Side-chain changes in a nanobody against a nucleotidyltransferase domain protein

The target is a nucleotidyltransferase domain protein from Acididesulfobacillus acetoxydans: MLAFEAEIADITRQIGERFNPEQVYLFGSCAKGWAHSRSDIDLCIIMPTRDKRVLVRDMLLELNYERDVDIVVYTPEEWSKHSQDPSTFANVIRRTGVKLRG

The binder starts as this nanobody: EVQLLESGGGLVQPGGSLRLSCAASGRPVSALFMAWFRQAPGKERELVSEIDKFGNTDYADSVKGRFTISRDNSKNTLYLQMNSLKPEDTAVYYCNALDLRRHTADEYWGQGTLVTVSS

The predicted pose of the binder on its target:
């Protein structure tokens, strides 16, 4: 069972509606079942972008959420390439995360 | 408030190497989305490389394979290792940090360090 399930579902719905990413993964302590009351919601967003910095900024400013949220972005090309490579952070997310969308 | 101070610029021959440093204060570099930008005379400032708070890096096509961004959390410092330098790399290089928090985004710039690549 995922920690903060209702909060995670609501922010994922908002991300889907506003940004239409190809995939979303939950990772970190919430995905592993290690979450405590002050844990962040860690999200990995796979979608096209020319500027990851601006995309993360837009998400954090536009979305409605109460809990601290951290966002990492990979383009679909990067995800395809790196998520299969055991030496990468993307691979850790693929192996230990929970796919929420896509 | 985050303060950024660049160093390591200078004059170097084509094919040479330099390492730029950006010492940060006020926030740990591991909590920031950080980047190097550069601005050549008469041109607009352009993104060179970036590193997110999870350590993922990205590079402009013009520098891929030659430049490496990194950080040292114990020294609270961002680096740019520049190898195989070309005259077109001549620019003022700027350290940039975004402090992306719940519903806020604060951006900070260093003062810049000049890199000149010429024979």
């Amino acid at each position: 069972m995922l920690a903060f399930e209702a909060e995670i579902a609501d922010i994922t719905r908002q991300i889907g509606e506003r940004f239409n990413p190809e995939q979303v993964y939950l990772f970190g302590s919430c995905a592993k079942g290690w979450a405590h009351s002050r844990s962040d919601i860690d999200l990995c967003i796979i979608m096209p972008t020319r500027d990851k910095r601006v995309l993360v900024r837009d998400m954090l400013l536009e979305l409605n959420y109460e809990r601290d949220v951290d966002i990492v972005v990979y383009t679909p090309e990067e995800w395809s390439k790196h998520s299969q490579d055991p030496s990468t952070f993307a691979n850790v997310i693929r192996r230990t995360g929970v796919k929420l969308r896509g | 408030e985050v303060q950024l101070l660049e160093s390591g610029g200078g004059l170097v021959q084509p094919g040479g190497s330099l390492r730029l440093s950006c010492a940060a204060s006020g926030r740990p570099v591991s909590a920031l989305f950080m980047a190097w930008f550069r601005q050549a005379p008469g041109k607009e400032r352009e993104l060179v490389s970036e590193i997110d708070k999870f350590g993922n890096t990205d590079y402009a096509d013009s520098v891929k394979g030659r430049f490496t961004i990194s950080r040292d959390n114990s020294k609270n410092t961002l680096y740019l290792q520049m190898n195989s330098l070309k005259p077109e790399d001549t620019a003022v290089y700027y350290c940039n940090a975004l402090d992306l928090r719940r519903h806020t985004a604060d951006e900070y710039w260093g003062q810049g360090t000049l890199v000149t690549v010429s024979s």

The site on the target spans a helical stretch carrying K52, R53, V56, R57, L60 and L61, a loop carrying Y65 through D68, and a strand carrying D70 through Y74, with F27, E78 and F89 alongside. Every structure and binding outcome here is a computational prediction, not a measurement.

Numbering runs sequentially along each chain, without an antibody scheme. Mutations are always in the binder, and each candidate is built on and compared with the incumbent, the best design so far.

1. F33W with D52E and H103V is likely a large setback. No reliable pose emerges, so we can read only the old contacts. The binder's F33, in CDR1, rests on target K52 and R53, while its D52 only grazes target V72. In CDR3, H103 packs against and hydrogen-bonds with target Y65. Valine has no ring or polar side-chain atoms, a possible cost.

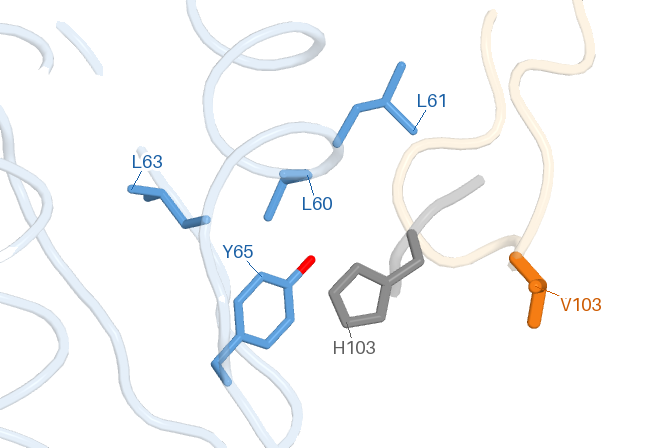
H103V overlaid on the earlier pose near target L60, L61, L63 and Y65, with the old side chain gray, the new one orange and target residues blue. Here and below, any dashes link polar atoms that lie close in one sampled model; the text goes by what most predictions agree on, which may be fewer bonds.

2. Probably, K53L with F54T and R101K leaves the binder holding the target far less tightly. Its placement becomes uncertain. In CDR2, leucine cannot keep K53's salt bridge to target D70, and threonine offers much less surface than F54 lays against target F27, D70, V72 and F89. Position 101, in CDR3, only brushes target Y65.

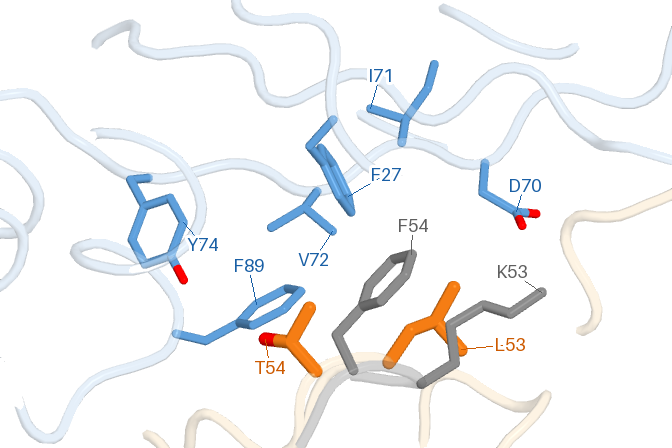
F54T and K53L beside target F27, D70, V72 and F89.

3. Next come A35D and H103L: probably far looser than the incumbent, with no dependable pose. A35, in CDR1, sits against target R53. Aspartate might complement that arginine, but may be hard to accommodate in an alanine's space. Leucine, meanwhile, removes the histidine ring from target Y65.

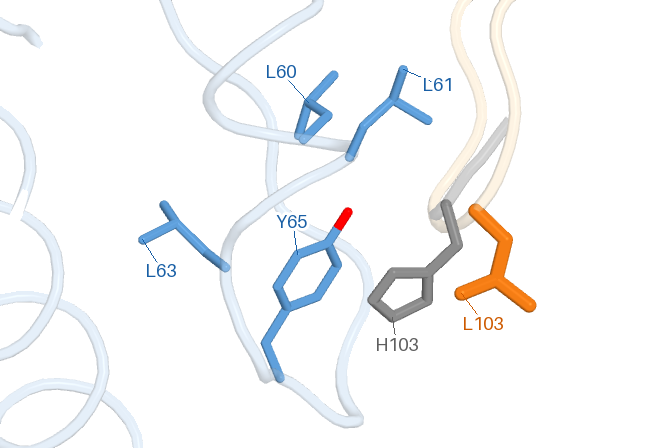
H103L overlaid on the earlier pose near target L60, L61 and Y65.

4. L100F with T104S, both in CDR3, is likely a setback. Leucine packs on target V56 and R57; phenylalanine keeps V56 but trades R57 for L60. Position 104 skims target L61 either way. Elsewhere, the binder's R102 gains packing on target E66 and its E107 a salt bridge to target R57, while its F33 loses target K52. These mixed changes do not clearly explain the decline.

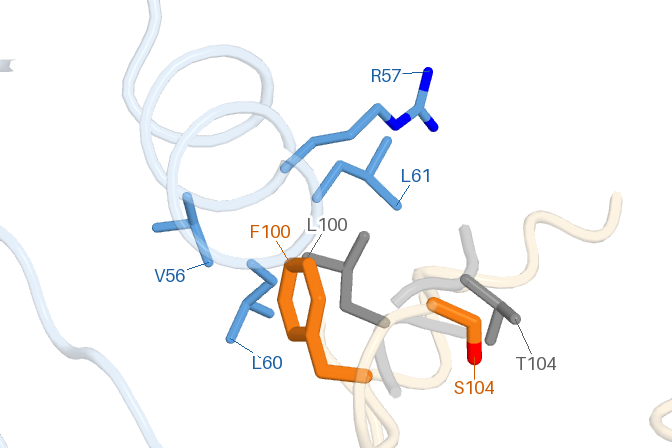
L100F and T104S beside target V56, R57, L60 and L61.

5. Probably, F33M with N56Y and R102K weakens binding greatly. The model cannot settle on a complex. Methionine removes the ring lying on target K52 and R53. Tyrosine replaces a compact CDR2 amide that packs on and hydrogen-bonds to target Y74. Lysine keeps the charge, but may not bridge target D68 and the E66 backbone as arginine's broad tip does.

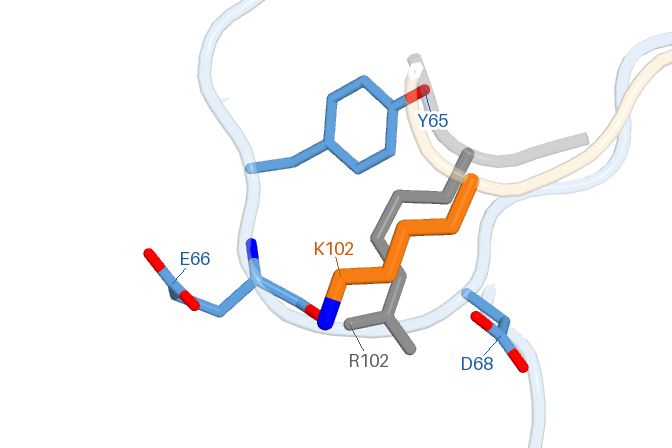
R102K beside target Y65, E66 and D68.

6. Consider E50T with L98N: probably much looser than the incumbent, and without a trustworthy pose. E50 in CDR2 and L98 in CDR3 both lean on target R53. Threonine removes a repulsion with target D51, but both replacements may cover the arginine less well.

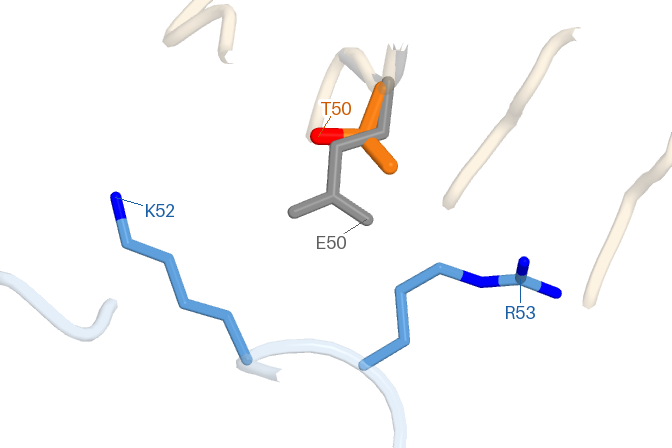
E50T overlaid on the earlier pose near target K52 and R53.

7. A35D with N56V and R101T is likely a large setback. Again, no convincing complex forms. Aspartate returns beside target R53, valine cannot make the side-chain hydrogen bond to target Y74, and threonine replaces a peripheral arginine. Suspicion falls on A35D, though it never appears alone.

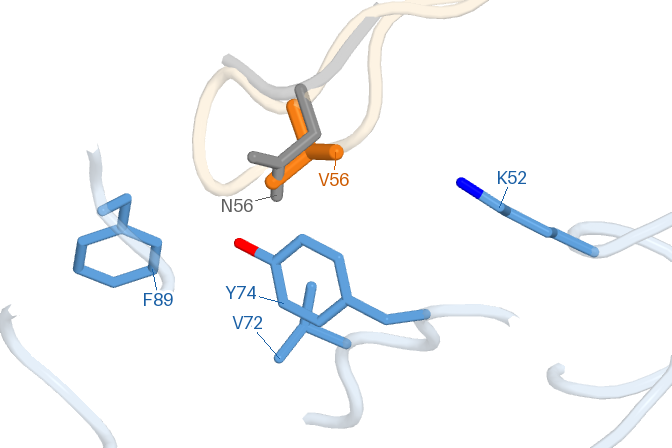
N56V beside target K52, V72, Y74 and F89.

8. Probably, F33Y with L98Q and A105W leaves the binder gripping far less tightly. The pose is unresolved. The first two mutations add polar groups where the binder packs on target R53. The third puts a bulky ring where CDR3's small A105 meets target R57 and L61, so crowding is plausible.

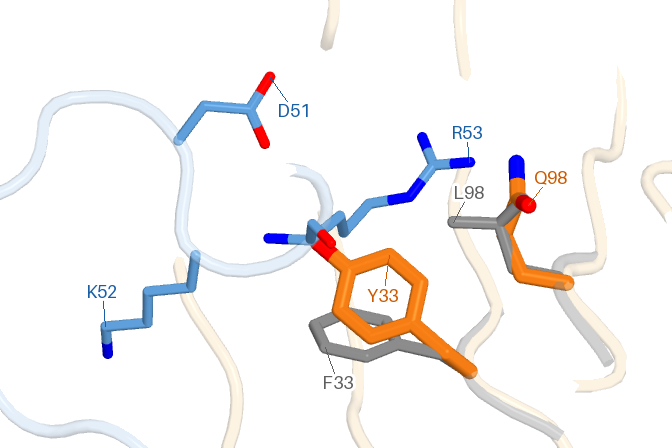
F33Y and L98Q overlaid on the earlier pose near target D51, K52 and R53.

9. Now F33W with L100F and T104S: probably far tighter than the incumbent. W33 keeps target K52 and R53 and reaches V56. F100 keeps target V56 and R57 and adds R53 and L60. S104 stays marginal, and the binder's E50 no longer sits close to target D51.

Only F33W separates this from candidate 4, so tryptophan earns the credit in this background. Its larger ring plausibly works with F100 to cover the helix's hydrophobic side chains and the stems of its basic ones. Candidate 1 shows that it does not rescue every combination. All three mutations carry forward in the new incumbent.

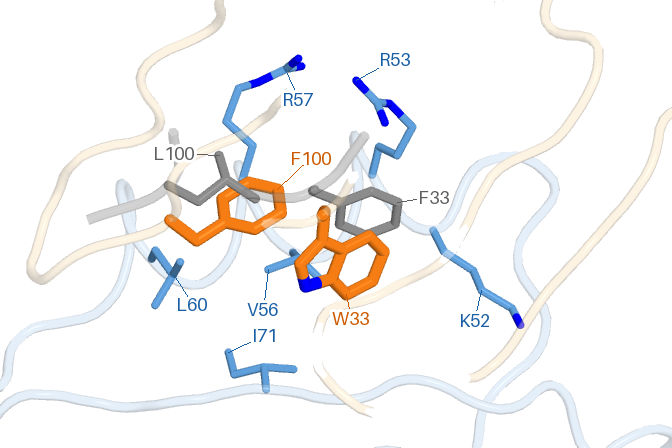
L100F and F33W beside target K52, R53, V56, R57 and L60.

10. F54W with N56K and D58R, all in CDR2, is likely a large setback. Tryptophan enlarges the ring against target F27, V72 and F89, and lysine replaces the amide bonded to target Y74. Arginine could turn a repulsion with target E78 into attraction, but adds positive charge near target K52. With no credible pose, we cannot separate these effects.

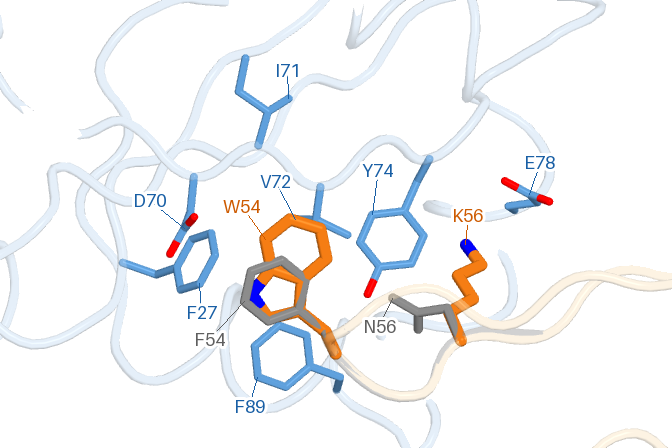
F54W and N56K overlaid on the earlier pose near target F27, V72, Y74, E78 and F89.

11. Probably, F54I with N56Q and S104P loosens binding considerably. The binder finds no clear placement. Isoleucine removes the aromatic face next to target F27 and F89, and glutamine may overshoot the hydrogen bond to target Y74. Position 104 hardly meets target L60 and L61, but proline could reshape CDR3.

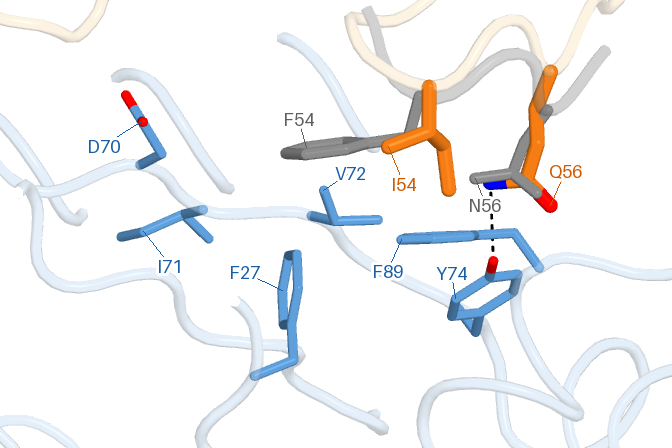
F54I and N56Q beside target F27, V72, Y74 and F89.

12. Take E50Q with F54M: probably far looser than the incumbent, with the pose in doubt. Glutamine neutralizes the acid lying against target R53. Methionine is hydrophobic but flexible, and may fill the patch around target F27, V72 and F89 less well than a ring.

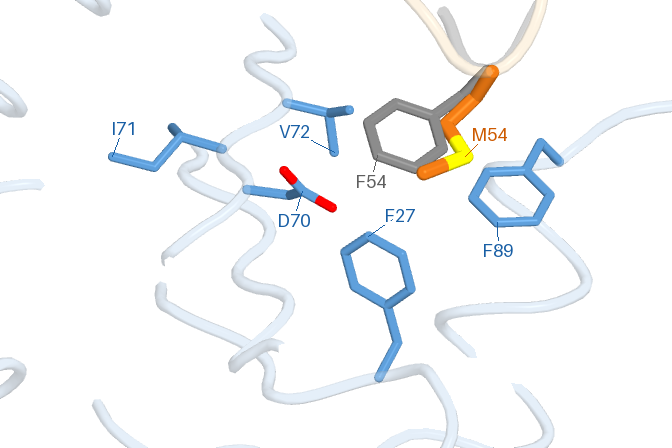
F54M beside target F27, D70, V72 and F89.

13. F100L with H103R is likely a large setback. Here we can see what goes missing. Leucine retains target V56 and L60 but loses R53 and R57. Arginine keeps the hydrogen bond from the binder's backbone to target Y65, but loses histidine's packing and its bond to the Y65 backbone. Either loss could matter.

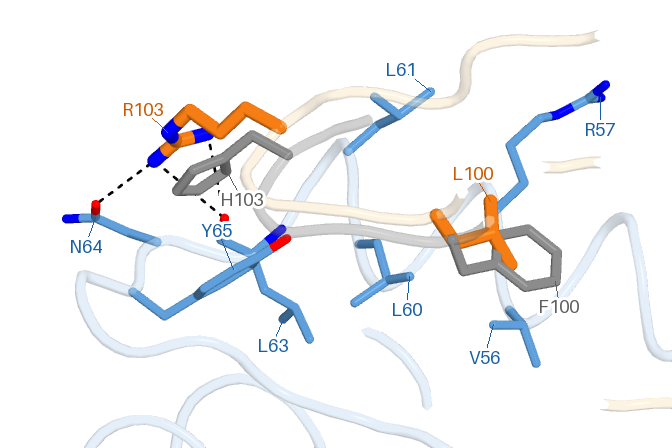
H103R and F100L beside target V56, R57, L60 and Y65.

14. Probably, F54W with L98F and F100E leaves the binder attached far less tightly. No firm pose results. Rings grow or appear beside target F89 and R53, while glutamate replaces the ring spanning target R53, V56, R57 and L60. The arginines might welcome an acid, but the valine and leucine would lose a hydrophobic partner.

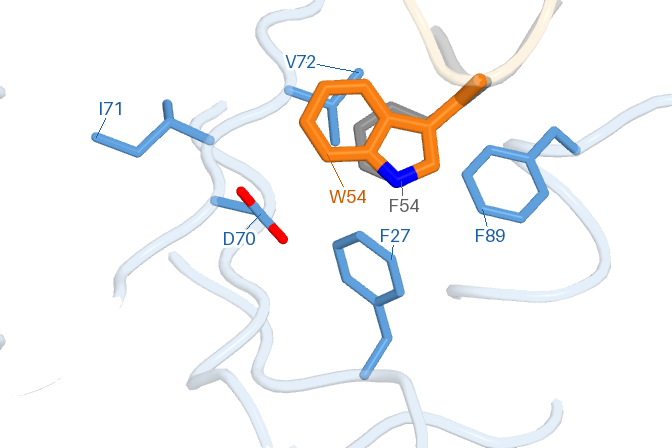
F54W beside target F27, D70, V72 and F89.

15. Here are W33Q, E50D and H103W: probably much looser than the incumbent, with no reliable complex. Glutamine gives up the broad ring over target K52, R53 and V56. Aspartate shortens the reach toward target R53, and tryptophan may be too large for histidine's place at target Y65.

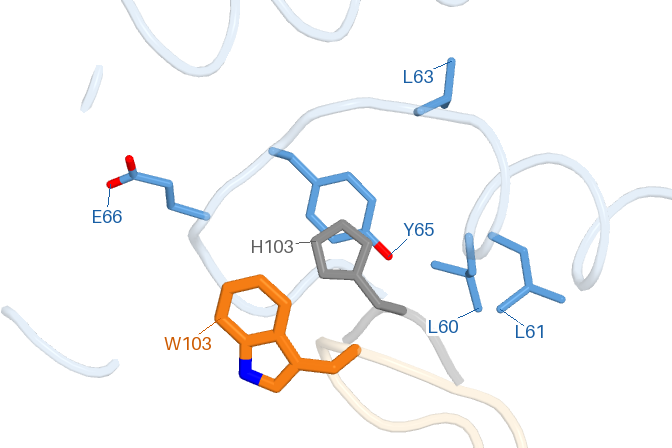
H103W overlaid on the earlier pose near target L60, L61, Y65 and E66.

16. F54W with R101K is likely an improvement. W54 keeps target F27, D70, V72 and F89 and adds I71, while K101, like the arginine, only brushes target L60 and Y65. Fuller packing by tryptophan is the natural inference, although the mutations are not separated. That would put the trouble in candidates 10 and 14 on its companions. Both mutations carry forward in the new incumbent.

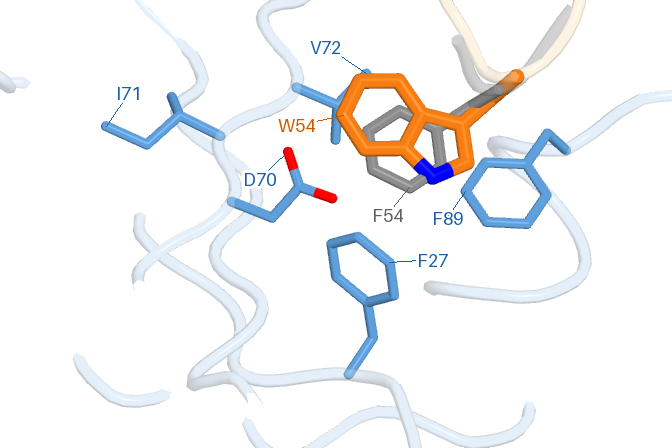
F54W beside target F27, D70, I71, V72 and F89.

17. Probably, L98F with F100W and R102P weakens binding sharply. The pose becomes unreliable. The larger side chains may crowd the helix around target R53. Proline forfeits arginine's salt bridge to target D68 and hydrogen bond to the E66 backbone, and may disturb its packing on target Y65 and R67.

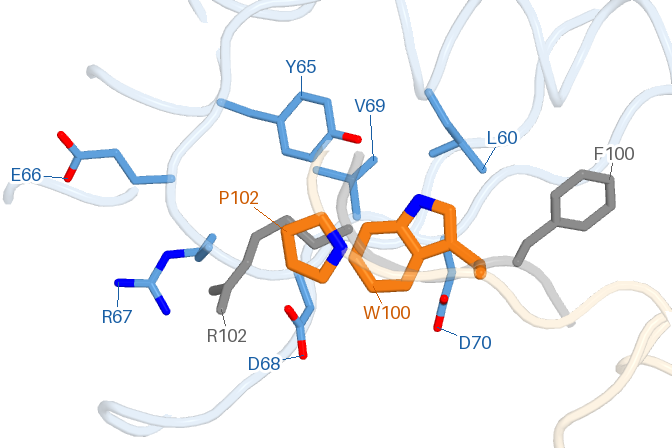
F100W and R102P beside target L60, Y65, E66, R67 and D68.

18. Consider E50L with R102I: probably far looser than the incumbent, and lacking a credible pose. In the incumbent, E50 forms a salt bridge with target R53, and R102 another with target D68. Hydrophobic replacements can sustain neither, which plausibly explains the result.

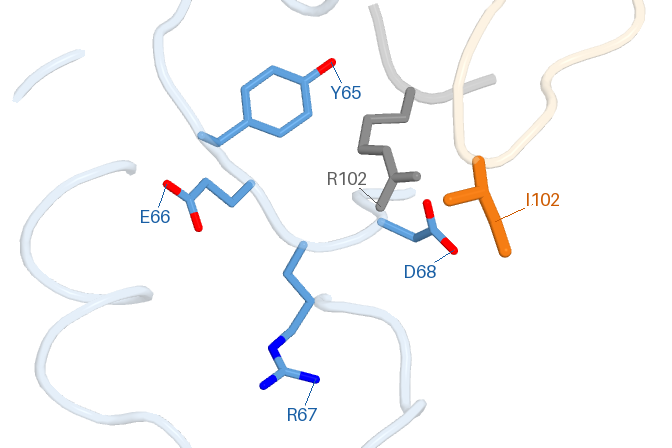
R102I overlaid on the earlier pose near target Y65, E66, R67 and D68.

The best design overall is candidate 16, carrying F33W, F54W, L100F, R101K and T104S. It has a confidently modelled interface and is predicted to bind far better than the start.

Its sequence is: EVQLLESGGGLVQPGGSLRLSCAASGRPVSALWMAWFRQAPGKERELVSEIDKWGNTDYADSVKGRFTISRDNSKNTLYLQMNSLKPEDTAVYYCNALDFKRHSADEYWGQGTLVTVSS

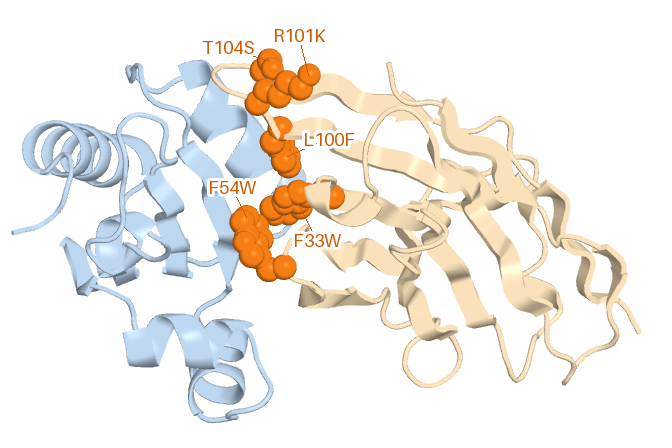
The whole final complex, with the target pale blue, the binder pale orange and side chains that differ from the start as orange spheres.

So what does this target want? The predictions favor broad aromatic surfaces in two places: the binder's W33 and F100 together over the target helix from K52 to L60, and its W54 against target F27, I71, V72 and F89. Leucine at binder position 98 and alanine at 105 complete the packing on the helix.

Around these, they favor matched polar partners. The binder's E50 and E107 pair with target R53 and R57, and its K53 and R102 with target D70 and D68. Its N56, N96 and H103 hydrogen-bond to target Y74, R53 and the loop around Y65, respectively. Binder positions 101 and 104 make little contact.

The predictions argue against nonaromatic residues at binder positions 33 and 54, an acid at 35 or 100, extra bulk at 98 or 105, and replacing E50, N56, R102 or H103. Because those mutations all come in combinations, each warning applies most firmly to the combinations tried.